# Side-chain swaps in a nanobody against ribosomal protein uS8c

Our target was small ribosomal subunit protein uS8c from Pyropia yezoensis.

Target sequence: MVVNDTIADMLTRIRNANLARHQIVQVPATKMTCNMATVLKEEGFVQNFEQMGEGIETHLMISLKYNGKNRQPVITALKRISKPGLRVYANHKELPRVLGGLGIALISTSRGVMTDRQARHDGLGGEILCYIW

Starting nanobody, numbered sequentially along its chain: QLQLVESGGGLVQPGGSLRLSCEASGFAVGISDMYWYRQAPGKQRELVAFILDDGEIGYADSVKGRFTISRDNAKNTVYLQMNSLRPEDTAIYYCVTLQDEGTEVLLYWGKGTPVTVSS

Predicted structure:
Amino acid sequence: MVVNDTIADMLTRIRNANLARHQIVQVPATKMTCNMATVLKEEGFVQNFEQMGEGIETHLMISLKYNGKNRQPVITALKRISKPGLRVYANHKELPRVLGGLGIALISTSRGVMTDRQARHDGLGGEILCYIW
Amino acid sequence: QLQLVESGGGLVQPGGSLRLSCEASGFAVGISDMYWYRQAPGKQRELVAFILDDGEIGYADSVKGRFTISRDNAKNTVYLQMNSLRPEDTAIYYCVTLQDEGTEVLLYWGKGTPVTVSS
């Protein structure tokens, strides 16, 4: 498949890995996927991540997180919002709150990728990349 | 007002089949993300299957190959065909959708339909 939306590709890989209960998922490393992985780690949705490889084969190894006795994925679901050809933006007053704050929206702002909560706190709007919960 | 009503659950022997239905009102299933979750006694709710607004379909590994999600936009209904049922499939099954309401993104859950798989 030709990858025209690296964010959608990352989300699909994470979703499939969680459904299969894999411990690690590999995604191509880009500035955006690295920034997104950083926020996912800070918010407790993934355990850790490491950048591996060289040149065009550089990738992220993301350690997925599972809960409790039943080993349910911490990431319940992911939804791509803004897409090439149909971009979605919000000012700081219009930023979505996902499940009352139990989830997050990843916002691409002038100061980088951050959660809806952080963007709202900083008075920033931006492109709504995805919801995660 | 948004509603999800599941039906089709019941008692079935191992190896049997059931077809669950989720009739929606107040929104269109054909342009919405639709999910089936289940909750076994004493366990957390877990995702079973989904059909997204763009038609992407996925399944939990434990049900892949046995369960099939589909939708009928004319009836505003989502289905879960469950074949080769096992005792570990015993749970309450919920139809779920994600909706934007102003600045709040919310999950709406159906009442659930119980499925029991036992000898």

All structures and binding effects here were computed, and it would take experiments to confirm them.

## I31D, S32N and Y59E

The first step combined I31D, S32N and Y59E, and it scored above the starting design. The binder's CDR1 positions 31 and 32 had no lasting contact before or after, while position 59 in CDR2 only grazed the target's Leu19.

Elsewhere, binder Glu46 traded a salt bridge with target Arg21 for a hydrogen bond to Gln72, and some packing against the target's Lys79 and Ala20 disappeared. These shifts offered no clear explanation, and no single swap could take the credit. All three entered the template, meaning the best design so far, on which each new step was built.

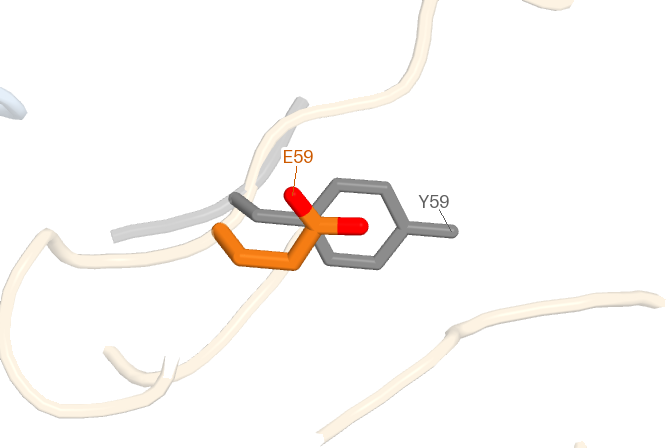
Y59E, with the old side chain gray and the new one orange; target residues, blue in these close-ups, were too distant to draw. These views use one predicted model apiece and draw its polar contacts as dashes; the text follows the consensus of the predictions, so the two can differ.

## D100E

The CDR3 swap D100E was predicted to be advantageous. Aspartate had only brushed the target's Tyr131, whereas glutamate lay against it and formed a hydrogen bond. With the charge unchanged, the likely benefit was reach: one more methylene brought the carboxylate within range. Glu100 joined the template.

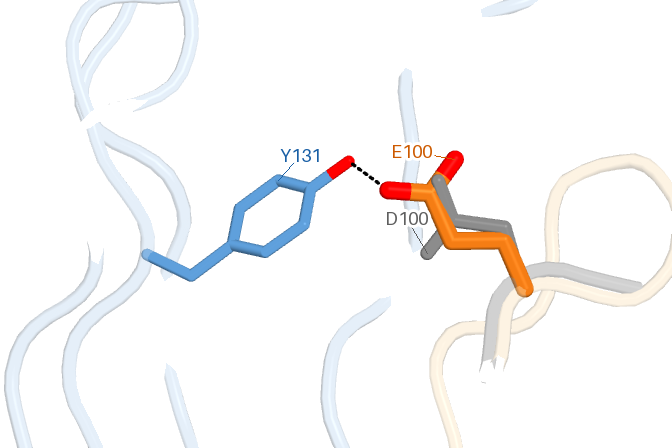
D100E beside the target's Tyr131.

## G30R

G30R scored about level with the template. Neither glycine nor the long, positively charged arginine found a steady partner on the target from this CDR1 position, and the swap was set aside.

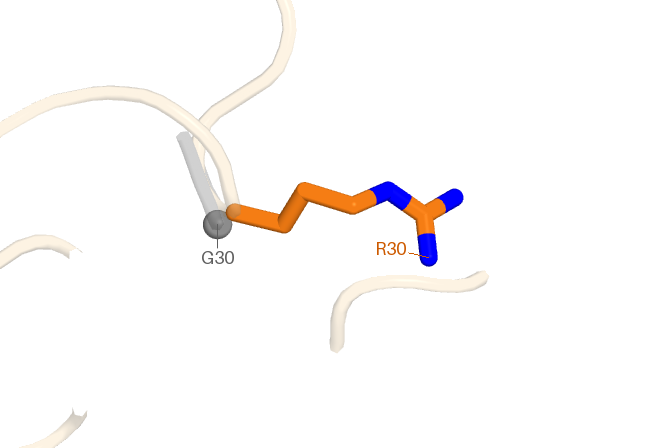
G30R, with no target residue near enough to draw.

## L52W, E56Y and L98Y

Together, L52W, E56Y and L98Y scored far below the template and were dropped. In the binder's CDR2, Leu52 had skimmed target Arg15 and Glu56 had formed a salt bridge with it. In CDR3, Leu98 had nestled against the target's Lys79, Tyr131 and Trp133. The variant could not be placed reliably, so lost charge pairing and crowding by the rings remained only possible causes.

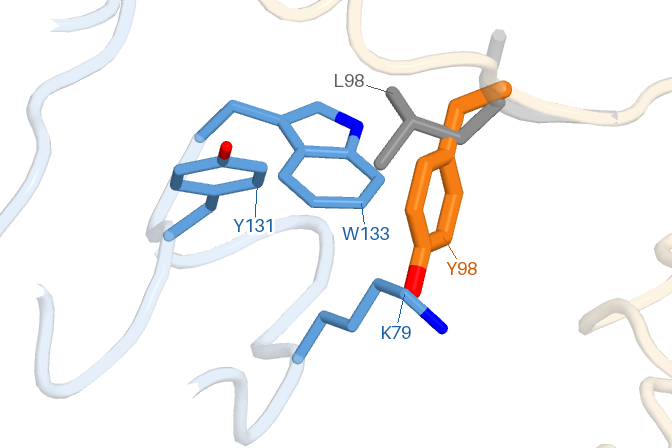
L98Y overlaid on the earlier design's pose, with target Lys79, Tyr131 and Trp133.

## D53I, L98R and L107Y

The next step, D53I with L98R and L107Y, was predicted to be severely damaging. The binder's Asp53, in CDR2, had paired with target Lys79 and Lys83, and its Leu107, in CDR3, had rested on target Leu99 and Trp133. No trustworthy complex emerged, but removing an acid while putting arginine near Lys79 plausibly worked against this positive patch. The template stood.

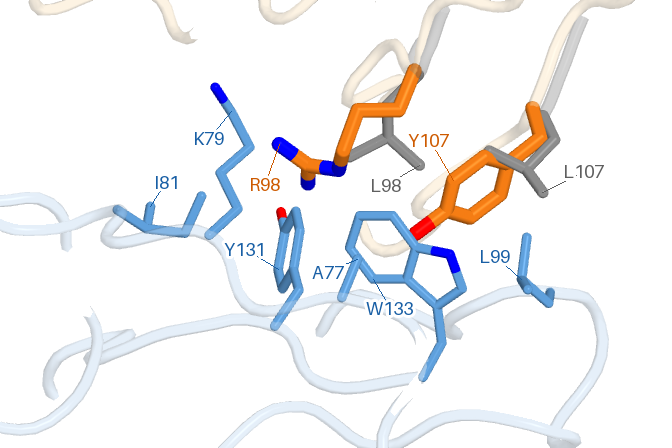
L98R and L107Y superimposed on the earlier pose, with target residues including Lys79, Leu99, Tyr131 and Trp133.

## L98F

On its own, L98F was far inferior by the score. Phenylalanine still met the target's Lys79 and Trp133 but lost Tyr131. The binder's framework gained contacts with target Thr76, Arg21 and Leu19, while the salt bridges from binder Asp53 to target Lys79 and from binder Glu56 to target Arg15 broke. The larger ring may have shifted the whole nanobody at CDR2's expense. Leucine stayed.

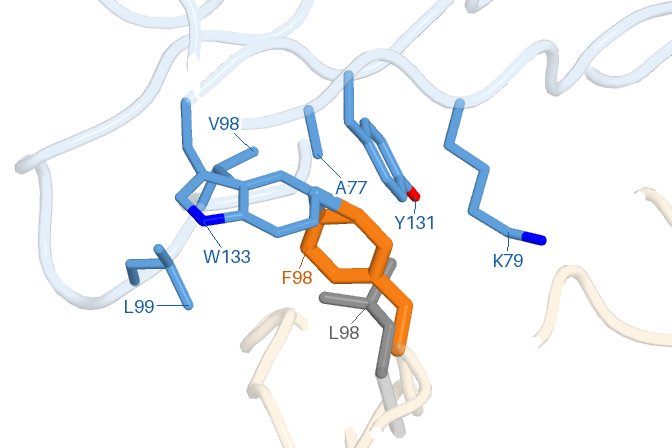
L98F among the target's Ala77, Lys79, Val98, Leu99, Tyr131 and Trp133.

## A28S

A28S was predicted to be tolerated, with no real gain. This CDR1 position made no persistent contact in either form, so the added hydroxyl apparently had nothing on the target to bond with. The template kept alanine.

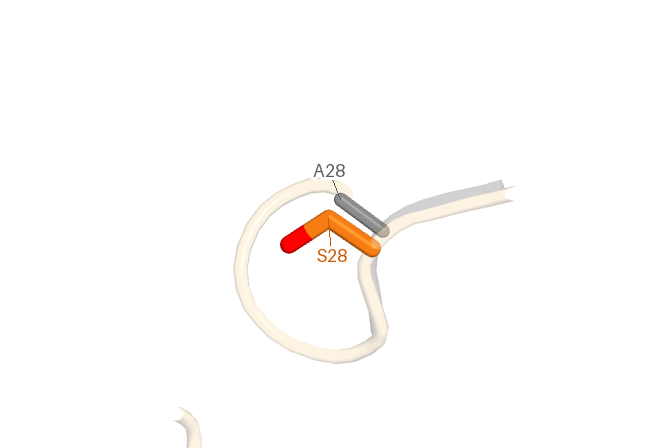
A28S, with no target residue within drawing distance.

## D33Y, L98Y and T103F

With D33Y, L98Y and T103F, the design scored far below the template. The binder's Asp33, in CDR1, had formed a salt bridge to target Lys79. Its Thr103, in CDR3, had leaned on target Glu94 and shared a backbone hydrogen bond with Arg97. The new arrangement was too uncertain to read. A ring at binder position 98 was again a suspect, though either companion swap could have contributed, and none was kept.

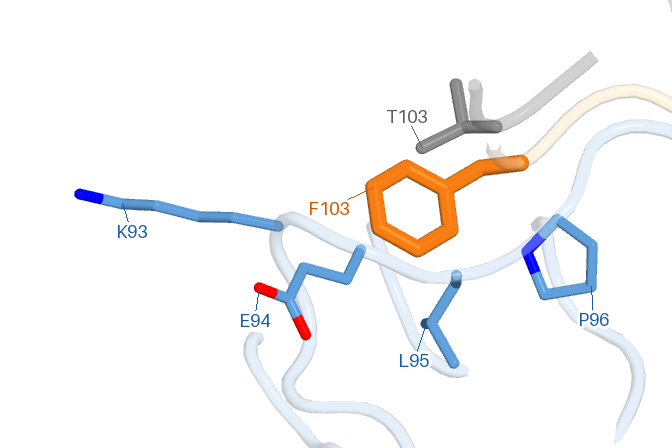
T103F near the target's Lys93, Glu94, Leu95 and Pro96.

## L98I

L98I left the score essentially unchanged, and leucine remained in the template. Isoleucine held on to the target's Lys79 and Trp133 and gave up Tyr131, just as phenylalanine had. That comparison suggested that phenylalanine's trouble lay in its bulk or shape, since the same contact could be lost here at no evident cost.

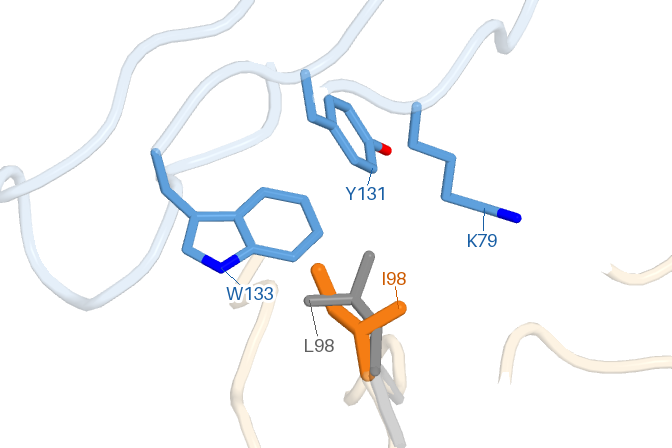
L98I with the target's Lys79, Tyr131 and Trp133.

## D53H

By the score, D53H was inferior, and it was not carried forward. Aspartate's salt bridges to the target's Lys79 and Lys83 gave way to a hydrogen bond from histidine to Lys83. A mostly neutral ring was probably a poor substitute for a negative charge beside these lysines.

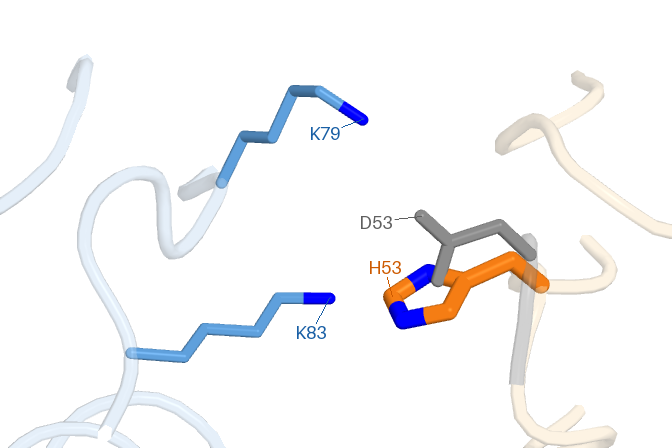
D53H alongside the target's Lys79 and Lys83.

## Y35L

The CDR1 swap Y35L was predicted to be highly damaging. Tyrosine had made only glancing contact with the target's Ala77 and Trp133, yet with leucine the nanobody had no dependable placement. Such light contacts did not explain the loss; perhaps the ring supported the binder's own surface. Tyrosine was retained.

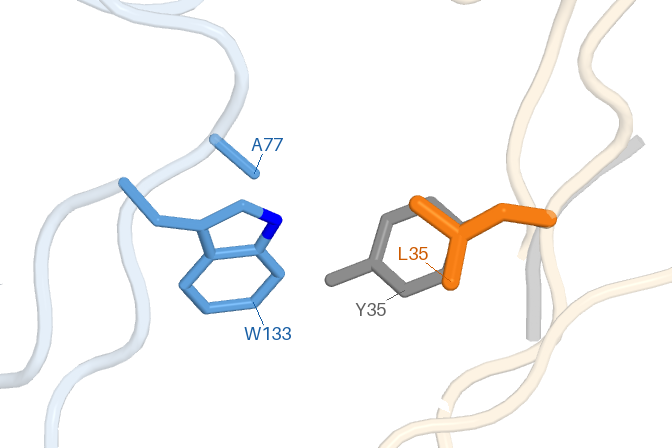
Y35L near the target's Ala77 and Trp133.

## G58L

G58L, in CDR2, scored below the template. Glycine had scarcely reached the target's Leu19, while leucine pressed against both Arg15 and Leu19, and binder Glu46 regained its salt bridge to target Arg21. However, the binder's Phe50 lost its contact with Leu19, and its Asp53 lost both target lysines. The new packing seemed to displace more useful interactions, and glycine stayed.

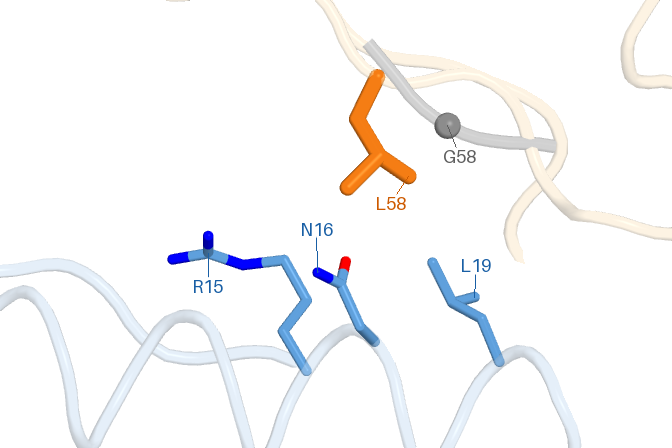
G58L with the target's Arg15, Asn16 and Leu19.

## F50H

F50H, also in CDR2, was superior by the score and became part of the template. Histidine sat against Arg15 and Leu19 on a target helix, as phenylalanine had, while binder Asp53 lost its salt bridge to target Lys83. The contacts therefore left the gain unexplained. A smaller, more polar ring may have suited this partly charged, partly hydrophobic spot.

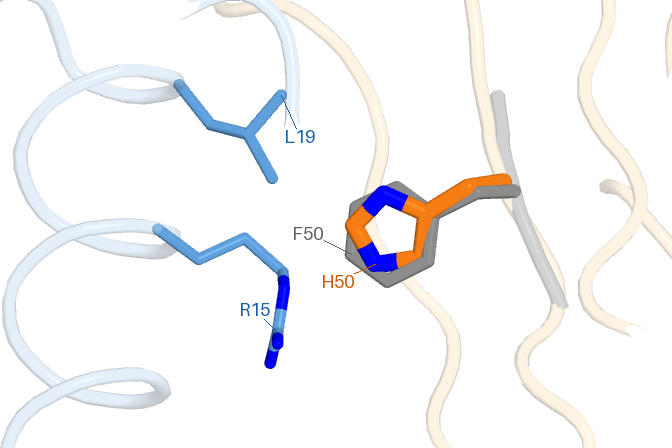
F50H beside the target's Arg15 and Leu19.

## V105L

The CDR3 swap V105L scored far below the new template and was discarded. Valine had made backbone hydrogen bonds with the target's Arg97 and Leu99 while fitting against Val98 and Tyr131. Leucine yielded no credible model of the complex. Valine branches close to the backbone and favors an extended chain, so its shape and small size may both have served this pairing.

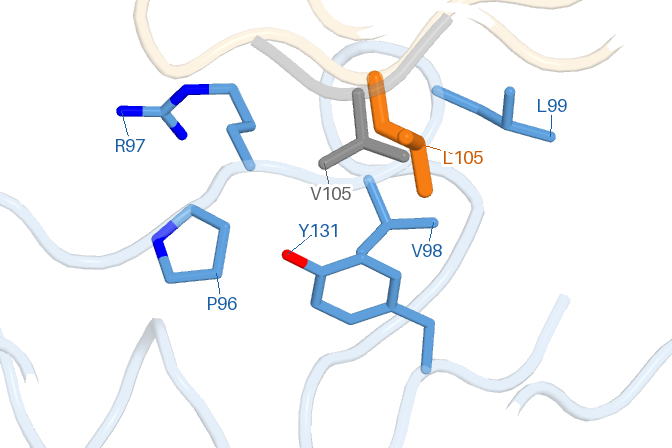
V105L with the target's Pro96, Arg97, Val98, Leu99 and Tyr131.

## H50F, E100H and L106P

Combining H50F, E100H and L106P was predicted to be damaging, so the template held. Locally, little changed: Phe50 met target Arg15 and Leu19, His100 kept the hydrogen bond and packing with target Tyr131, and Pro106, like leucine, just brushed target Leu99. Elsewhere, the binder's Leu52 and Val105 lost their packing against target Arg15 and Val98, respectively. Undoing F50H probably contributed, but this step could not separate the swaps.

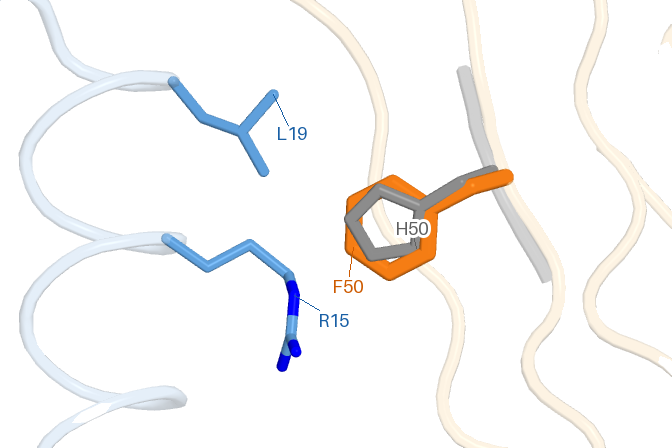
H50F next to the target's Arg15 and Leu19.

## D33G, T103V and L107R

D33G, T103V and L107R together were far inferior by the score and were left behind. Without a reliable structure, only the old contacts offered clues. Glycine could not replace the salt bridge to target Lys79, valine removed a hydroxyl near target Glu94, and arginine brought charge to the target's hydrophobic Leu99 and Trp133. Any of these might have mattered.

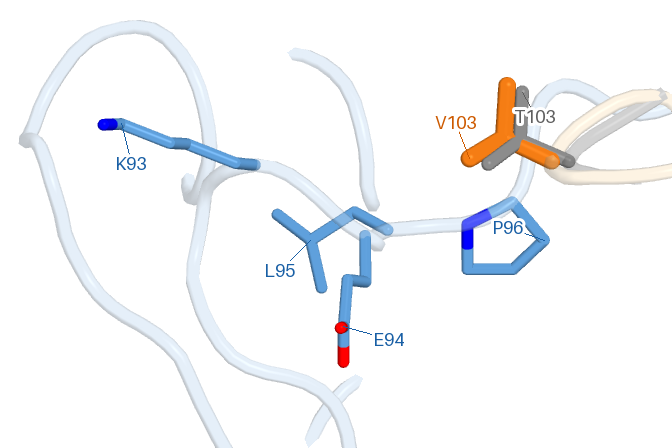
T103V with the target's Lys93, Glu94, Leu95 and Pro96.

## Y35L, L52G and V105I

The step carrying Y35L, L52G and V105I scored far below the template, which stayed unchanged. Binder positions 35 and 52 let go of target Ala77 and Arg15, respectively. Ile105 preserved valine's contacts and added packing against target Pro96 and Arg97.

Other contacts appeared at the target's Lys79 and Thr12, but binder His50 and Glu100 no longer packed against target Leu19 and Tyr131. Y35L had been damaging alone, so the loss could not be pinned on isoleucine.

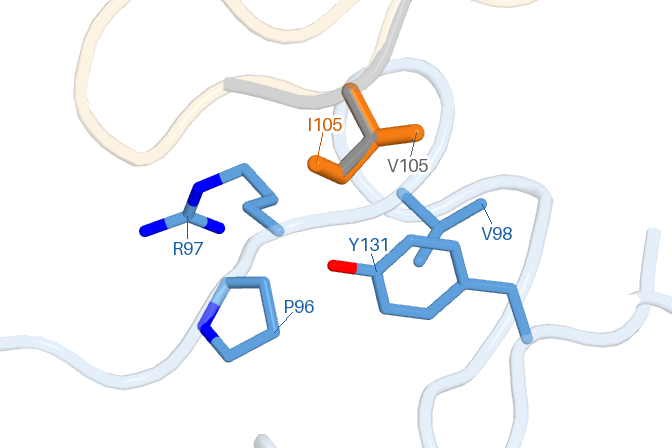
V105I among the target's Pro96, Arg97, Val98 and Tyr131.

## D33S, E56F and V105I

As a set, D33S, E56F and V105I were predicted to be strongly damaging, and none was adopted. The variant's position on the target was unresolved. Losing the acids that had paired with target Lys79 and Arg15 was a plausible cause, although extra bulk at binder position 105 could also have played a part.

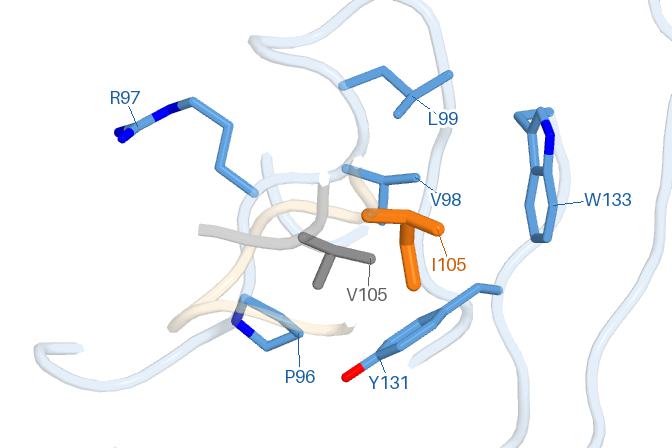
V105I laid onto the earlier pose, with target residues including Arg97, Val98, Leu99 and Tyr131.

## I31D, S32N, F50H, Y59E and D100E together

The best design overall carried I31D, S32N, F50H, Y59E and D100E. It scored far above the start, and its interface was predicted with confidence.

Final sequence: QLQLVESGGGLVQPGGSLRLSCEASGFAVGDNDMYWYRQAPGKQRELVAHILDDGEIGEADSVKGRFTISRDNAKNTVYLQMNSLRPEDTAIYYCVTLQEEGTEVLLYWGKGTPVTVSS

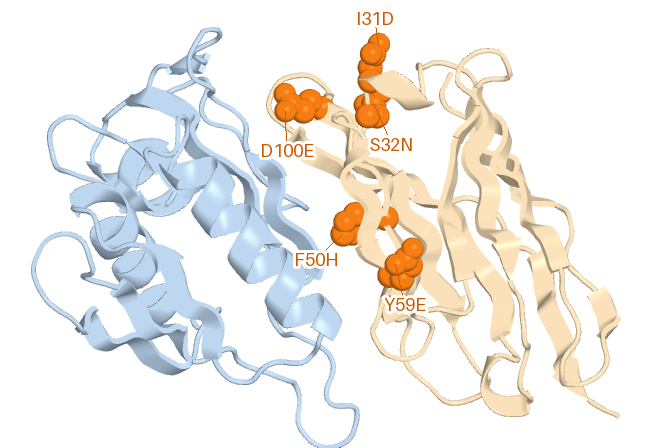
The whole final complex, with the target pale blue, the binder pale orange and side chains that differ from the start as orange spheres.

So what did this target want from a binder? In CDR3, the predictions favored backbone pairing through Thr103 and a compact Val105, along the target's Arg97 to Leu99. They favored aliphatic side chains against target Trp133, with leucine or isoleucine at 98 and leucine retained at 107. Glutamate at 100 reached target Tyr131, and the binder's Glu104, never varied, paired with Arg97.

In the other loops, the predictions favored acids facing positive charges: binder Asp33 and Asp53 toward target Lys79, and binder Glu56 toward target Arg15, though only Asp53 was tested alone. They also preferred histidine to phenylalanine at 50, and keeping Tyr35 and Gly58.

The swaps to avoid, by these predictions, were an aromatic ring at 98, leucine at 35, 58 or 105, and removal of those acids. New local contacts were no guarantee of a higher score when others disappeared across the interface.